Client: Which surface does this nanobody cover on its target, a thioredoxin family protein from Parabasalia?

Consultant: Mostly loops, including the one leading into the cysteine pair, with some neighbouring helix. A computational model supplies both the structures and the binding changes, so nothing here is measured.

Client: The target is: MEHPVNLSLFNGTFDELSNVVGGANGLVVTVFGAHWCPPCKRYAEALPSIAIEYPKVTFLQINADESVELVQHYGIFSIPHTKFLKAGQGNQIQELAAITGFDLSQIKTKIQQYGN

The starting nanobody is: QVQLVESGGGLVQAGGSLRLSCAASRSISDLYKIGWYRQAPGKQRELVADIFSDGTTNYADSVKGRFTIARDNAKNTAYLQMNSLKPEDTAVYYCNAAEREGYRVSLWGQGTQVTVSS

Predicted complex (target, then binder):
Amino acid sequence: MEHPVNLSLFNGTFDELSNVVGGANGLVVTVFGAHWCPPCKRYAEALPSIAIEYPKVTFLQINADESVELVQHYGIFSIPHTKFLKAGQGNQIQELAAITGFDLSQIKTKIQQYGN
Amino acid sequence: QVQLVESGGGLVQAGGSLRLSCAASRSISDLYKIGWYRQAPGKQRELVADIFSDGTTNYADSVKGRFTIARDNAKNTAYLQMNSLKPEDTAVYYCNAAEREGYRVSLWGQGTQVTVSS
Repeated sequence: MEHPVNLSLFNGTFDELSNVVGGANGLVVTVFGAHWCPPCKRYAEALPSIAIEYPKVTFLQINADESVELVQHYGIFSIPHTKFLKAGQGNQIQELAAITGFDLSQIKTKIQQYGN
Repeated sequence: QVQLVESGGGLVQAGGSLRLSCAASRSISDLYKIGWYRQAPGKQRELVADIFSDGTTNYADSVKGRFTIARDNAKNTAYLQMNSLKPEDTAVYYCNAAEREGYRVSLWGQGTQVTVSS
């Protein structure tokens, strides 16, 4: 299992995230986690396979202890945290759904729902 | 709700040493991990060192052999001993903590400035 082209680490600001989402052709899935968090580690281990299964979806991994501005902007309280995003009007981000915790079945259900 | 207060920062010459302290408002024996991060101007916050409740430690490659993290549960304090300081260690140093109920985002102190002159 190699590094899928649609999965990357994101270490930018909210404005930079807006640009990535605005430039994406479809669903953008952001995954907030940290190295000390056991379910985050399990999620990170599963993400390459998920990204290969859904090659039209953009996946961004975000370190919650380094991207403090994004954590504060979104009011994220618990990790892992998954947001399902798409481009809105005027380079805005539209949040379609969010999941707290690592629940592979629920995550794939949301990707299937929004990832056309 | 644990509250964290950093101290021990200051101005030091290259090659010098500082010891940072992170005082917790309640017993640190209940914390899953305590970590030290630093942020230089224009950069994102980066891990320096952390220590878990089981004693496991991690260090950034840039500080290995120079910095040591420790806990003193009796004093509710975590320490970062910084030796052989370099100008590139200049940053605001933050401690953070994760509680044993491990899904919450980290709680942070307000930071202490470390400046290393050449």

Numbering is sequential along each chain, with no antibody scheme. What about asparagine in place of the binder's Phe52, which rests against target Trp36?

Consultant: Predicted binding is weaker, and the variant has no reliable placement. A small polar amide probably cannot replace ring-to-ring packing.

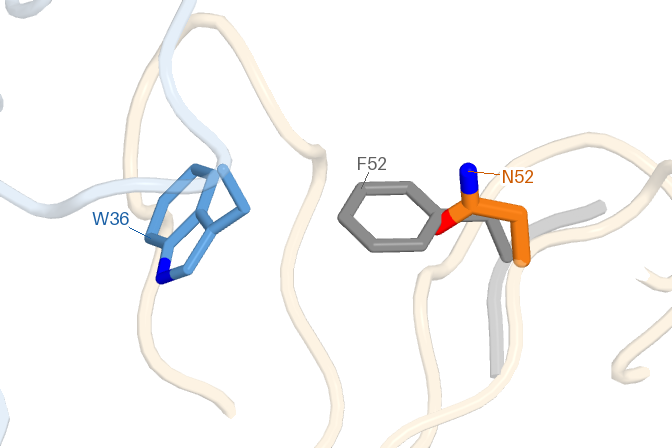
Asparagine in place of Phe52, overlaid on the reference pose by target Trp36, with the old side chain gray, the new one orange and the target blue. These views use one predicted model apiece and draw its polar contacts as dashes; only those that persist from model to model count as bonds in the text.

Client: And tyrosine in place of Ser106, a CDR3 residue with no steady target contact?

Consultant: The calculation disfavors it and leaves the pose uncertain. The ring may need more room than is available.

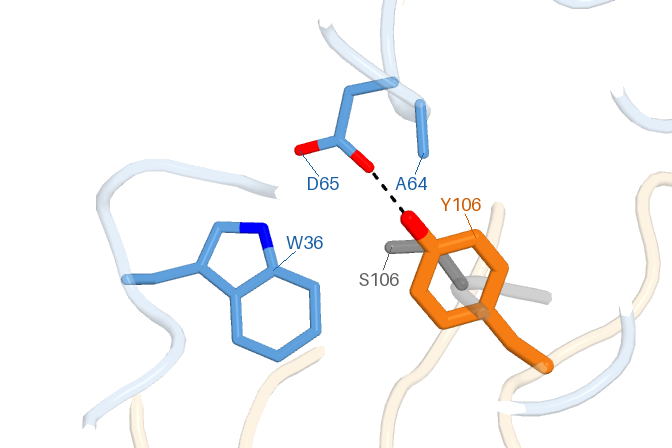
Tyrosine in place of Ser106, with target Trp36, Ala64 and Asp65.

Client: Aspartate in place of Tyr103, which lies against target Pro39?

Consultant: It is predicted to bind worse, with no dependable pose. Aromatic faces suit proline rings, and a short charged group likely forfeits that fit.

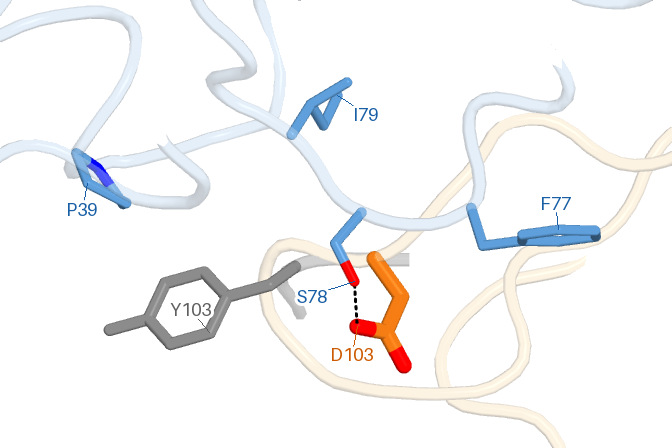
Aspartate in place of Tyr103, with target Pro39, Phe77, Ser78 and Ile79.

Client: Serine in place of Val105, whose backbone hydrogen-bonds to that of target Phe77?

Consultant: The modelled interface deteriorates, and the placement becomes doubtful. Serine can make the same backbone bond, so valine's nonpolar side chain probably matters too.

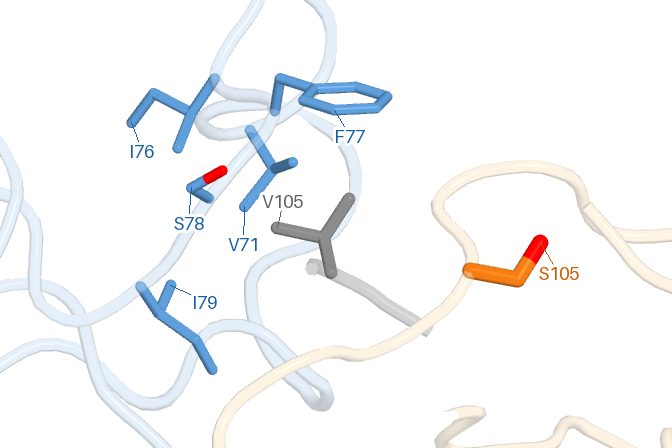
Serine in place of Val105, overlaid on the reference pose near target Ile76, Phe77 and Ile79.

Client: Tyrosine in place of Lys33, which touches target Trp36 from CDR1?

Consultant: The calculation favors it, making this variant the reference, the best design so far and the base for further swaps. Tyr33 packs against both His35 and Trp36, plausibly because a flat ring covers them better than a flexible chain. The binder's Leu47 also reaches His35, and its Asn96 gains a hydrogen bond to target Asp65.

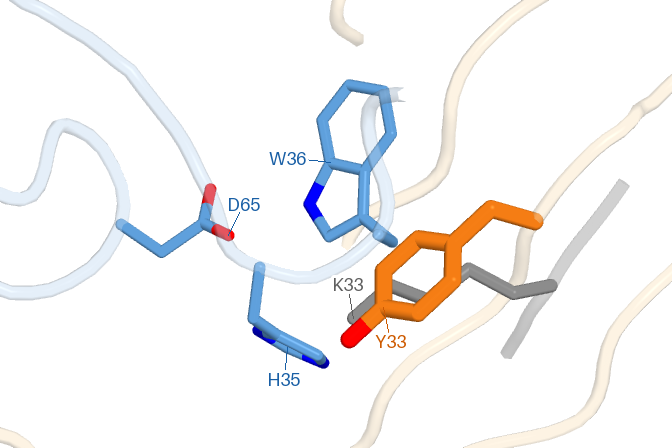
Tyrosine in place of Lys33, with target His35, Trp36 and Asp65.

Client: Proline in place of Ala98, another residue against target Trp36?

Consultant: Predicted binding is much weaker, and no clear pose emerges. Proline may crowd the tryptophan or distort the base of CDR3.

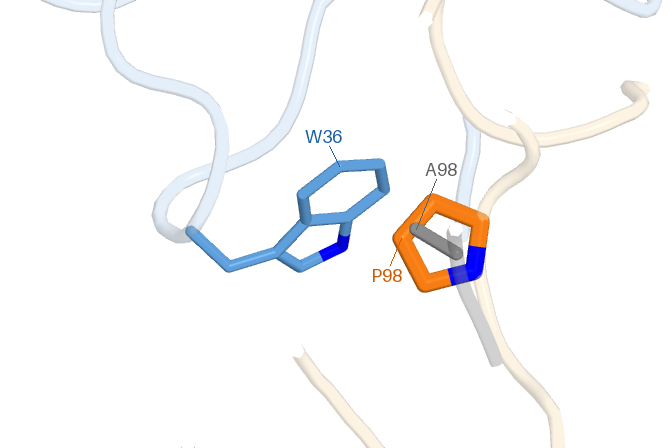
Proline in place of Ala98, overlaid on the reference pose beside target Trp36.

Client: Valine in place of Ala98, at that same contact?

Consultant: The calculation strongly disfavors it and cannot place it reliably. Valine keeps an ordinary backbone, which suggests that size is the problem.

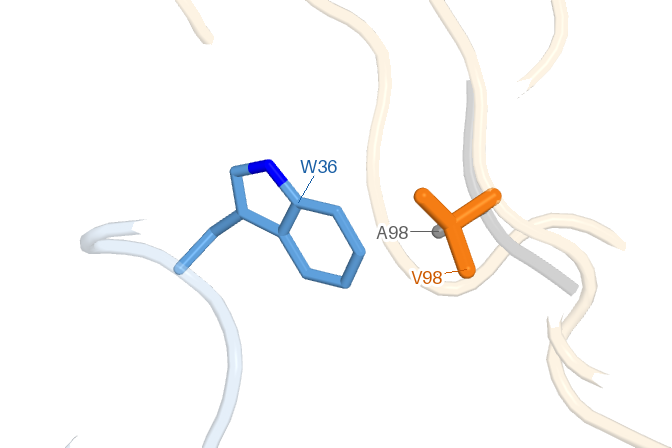
Valine in place of Ala98, overlaid on the reference pose beside target Trp36.

Client: Isoleucine in place of Val105, which now touches target Trp36 and Phe77 besides making its backbone bond?

Consultant: The modelled interface improves, and this becomes the reference. Ile105 keeps those contacts and adds target Ile79. Its extra carbon seems to fill a hydrophobic space that serine would leave open.

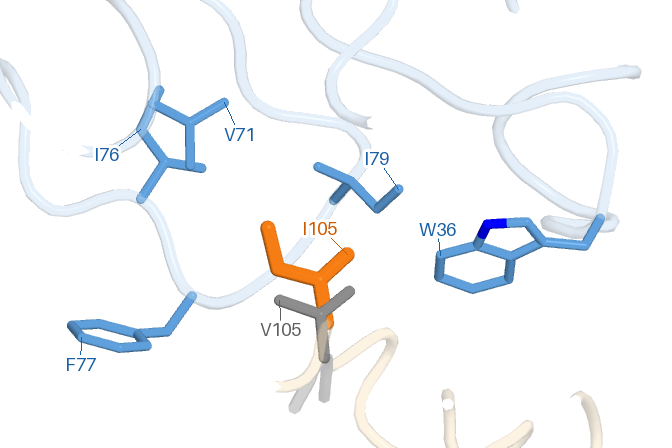
Isoleucine in place of Val105, with target Trp36, Phe77 and Ile79.

Client: With Ile105 present, what about proline in place of Ala98, still against target Trp36?

Consultant: It is predicted to be very damaging here too, again without a trustworthy pose. Better packing nearby apparently makes no room for it.

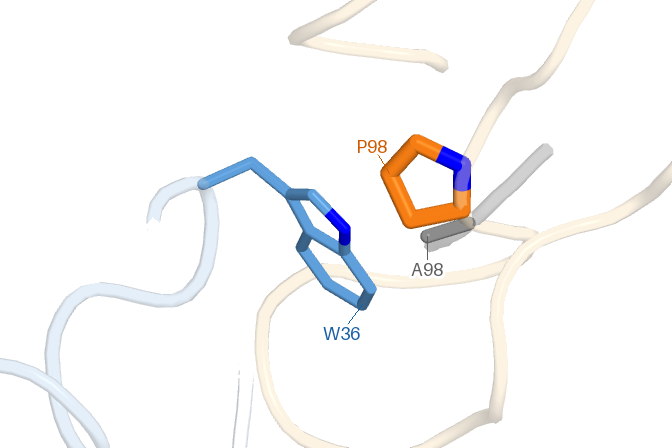
Proline in place of Ala98, with target Trp36.

Client: Lysine in place of Phe52, the CDR2 ring on target Trp36?

Consultant: It is predicted to bind far worse, with its placement unresolved. Like asparagine, it gives up the aromatic contact, and its charge may sit poorly near target Lys41.

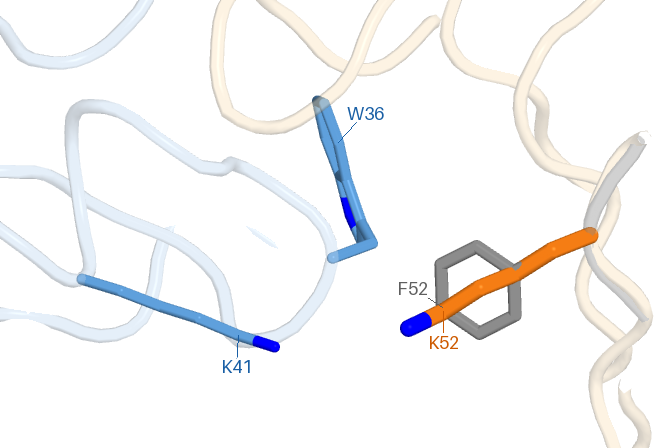
Lysine in place of Phe52, overlaid on the reference pose with target Trp36 and Lys41.

Client: Isoleucine in place of Tyr32, which in this reference leans on target Pro38?

Consultant: The calculation disfavors the swap. Ile32 makes no lasting target contact, perhaps because it lacks the ring's reach.

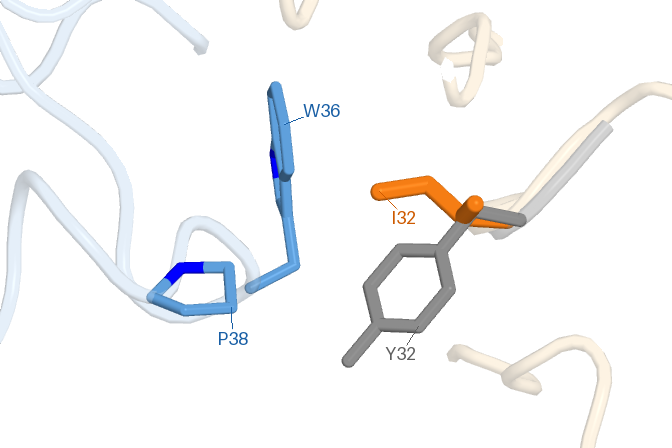
Isoleucine in place of Tyr32, with target Trp36 and Pro38.

Client: Proline in place of Ile105, which contacts target Trp36, Phe77 and Ile79?

Consultant: The modelled interface deteriorates sharply, leaving no convincing pose. Proline has no backbone NH to donate, so it probably disrupts the pairing with Phe77 as well as the packing.

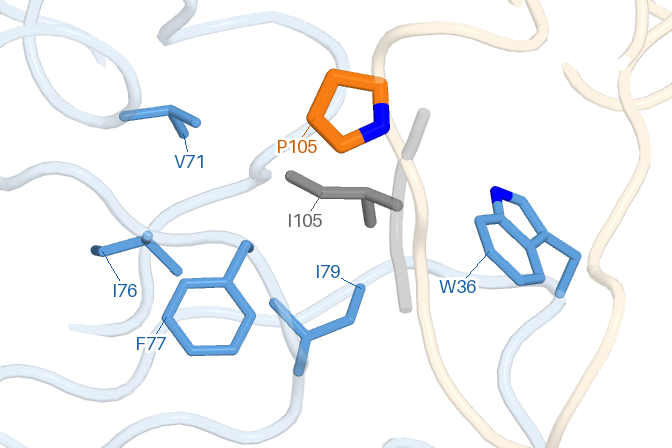
Proline in place of Ile105, with target Trp36, Phe77 and Ile79.

Client: Lysine in place of Leu107, which sits against target Phe77?

Consultant: It is predicted to be tolerated, with essentially no change, so the reference keeps leucine. Lys107 has no steady hold on the target, suggesting that the leucine contact contributes little.

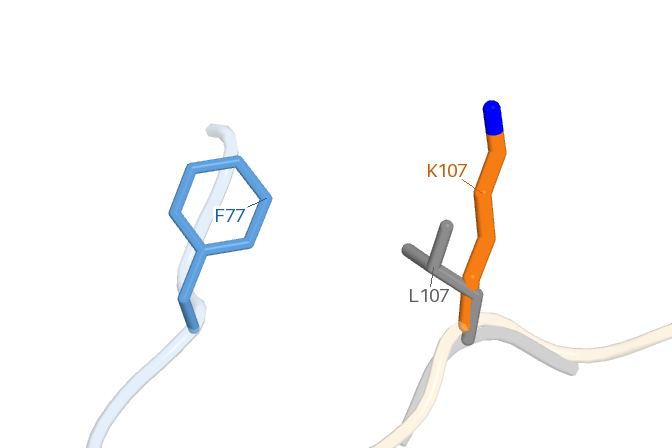
Lysine in place of Leu107, with target Phe77.

Client: Phenylalanine in place of Ala98, next to target Trp36?

Consultant: The calculation disfavors it heavily, and the pose is unreliable. All three replacements are larger than alanine, consistent with a very tight space.

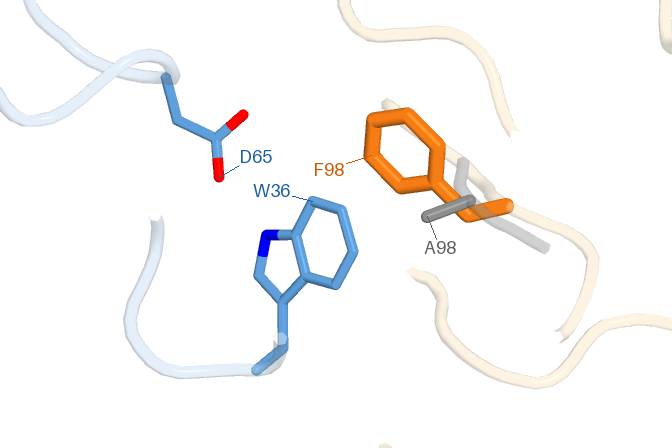
Phenylalanine in place of Ala98, with target Trp36 and Asp65.

Client: Phenylalanine in place of Asp50, which hydrogen-bonds to target His35?

Consultant: Predicted binding is far weaker, with no settled placement. The ring cannot make that bond and may crowd the histidine.

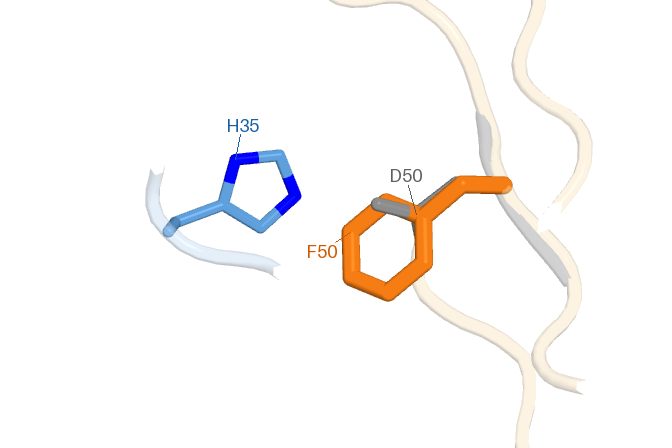
Phenylalanine in place of Asp50, overlaid on the reference pose by target His35.

Client: Tryptophan in place of Leu107, the neighbour of target Phe77?

Consultant: It is predicted to be severely damaging. Trp107 makes no steady target contact, while binder Gln44 loses its packing on Asn11 and binder Trp108 its packing on Val68. Since lysine also drops the Phe77 contact without a predicted cost, the likelier cause is bulk shifting the binder.

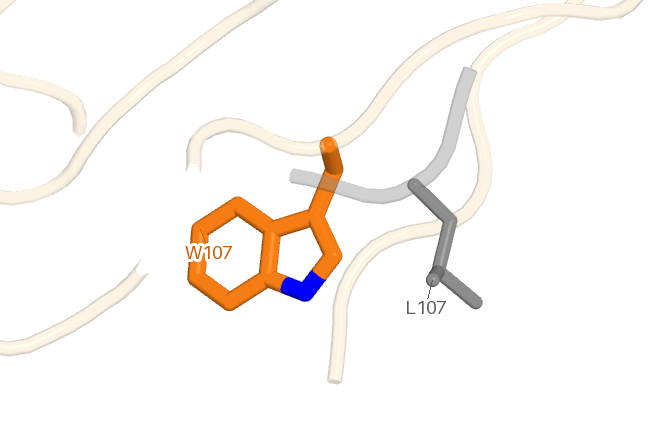
Tryptophan in place of Leu107, with the old binder overlaid on the new pose and no target residue close enough to draw.

Client: Methionine in place of Ile34, which has no consistent target contact?

Consultant: It is predicted to be advantageous and becomes the reference. Met34 makes no steady contact either, but the binder's framework gains some: Tyr37 packs on target Glu66, Leu47's backbone hydrogen-bonds to Glu66, and Gln44 bonds to the backbone of Gly12. Meanwhile Tyr32 leaves Pro38 and Leu47 leaves His35. The effect looks indirect, perhaps a change in internal packing that reseats the binder.

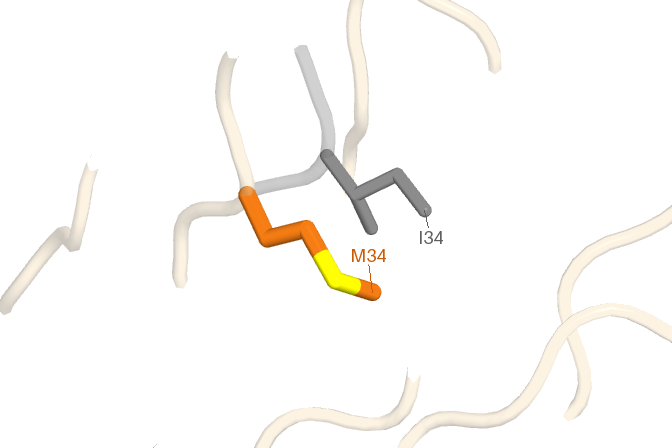
Methionine in place of Ile34, with no target residue close enough to draw.

Client: Serine in place of Asp30, also without a steady target contact?

Consultant: It is predicted to bind worse. Ser30 gains no contact, so the contacts leave this result unexplained.

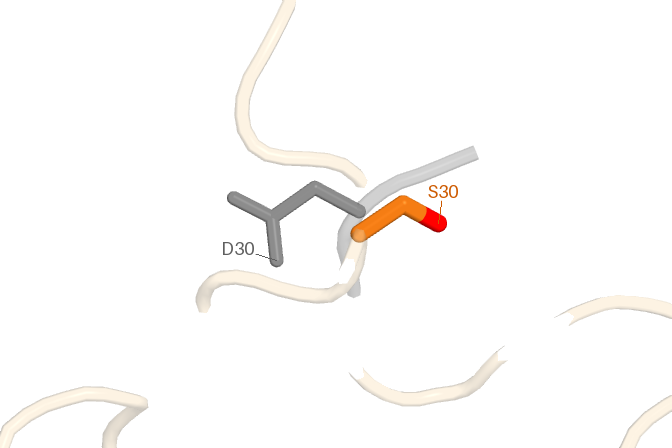
Serine in place of Asp30, with the old binder overlaid on the new pose and no target residue close enough to draw.

Client: Which design comes out best overall?

Consultant: The one carrying Tyr33, Met34 and Ile105. Its predicted binding is far stronger than the starting nanobody's, and its interface is modelled with confidence.

Its sequence is: QVQLVESGGGLVQAGGSLRLSCAASRSISDLYYMGWYRQAPGKQRELVADIFSDGTTNYADSVKGRFTIARDNAKNTAYLQMNSLKPEDTAVYYCNAAEREGYRISLWGQGTQVTVSS

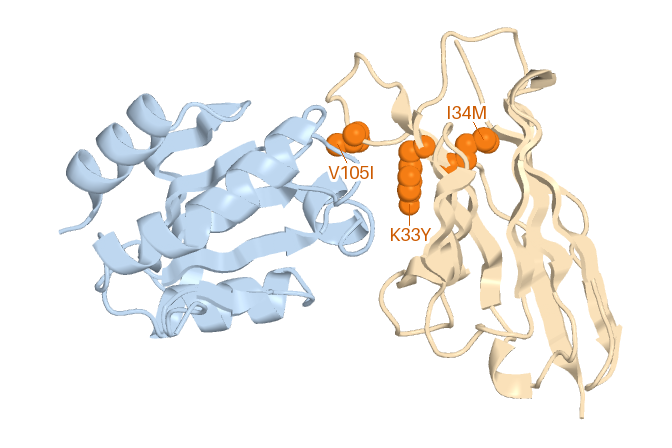
The whole final complex, with the target pale blue, the binder pale orange and the side chains that differ from the start as orange spheres.

Client: So what does this target want from a binder?

Consultant: The predictions favor surrounding target Trp36 with aromatic rings at binder positions 32, 33 and 52, and small residues at 98 and 106. They favor tyrosine at 103 against Pro39, and isoleucine at 105 against Ile76, Phe77 and Ile79. Those two binder residues also pair their backbones with Ile79 and Phe77, respectively.

Polar contacts complete the modelled interface: binder Asp50 bonds to His35, and binder Tyr37, Asn96 and Ser106 to Asp65, though no variant tests Tyr37 or Asn96. Away from direct contact, methionine at 34 and aspartate at 30 are preferred.

The predictions argue against enlarging Ala98, placing bulky rings at 50, 106 or 107, trading the rings at 52 or 103 for polar groups, and putting serine or proline at 105.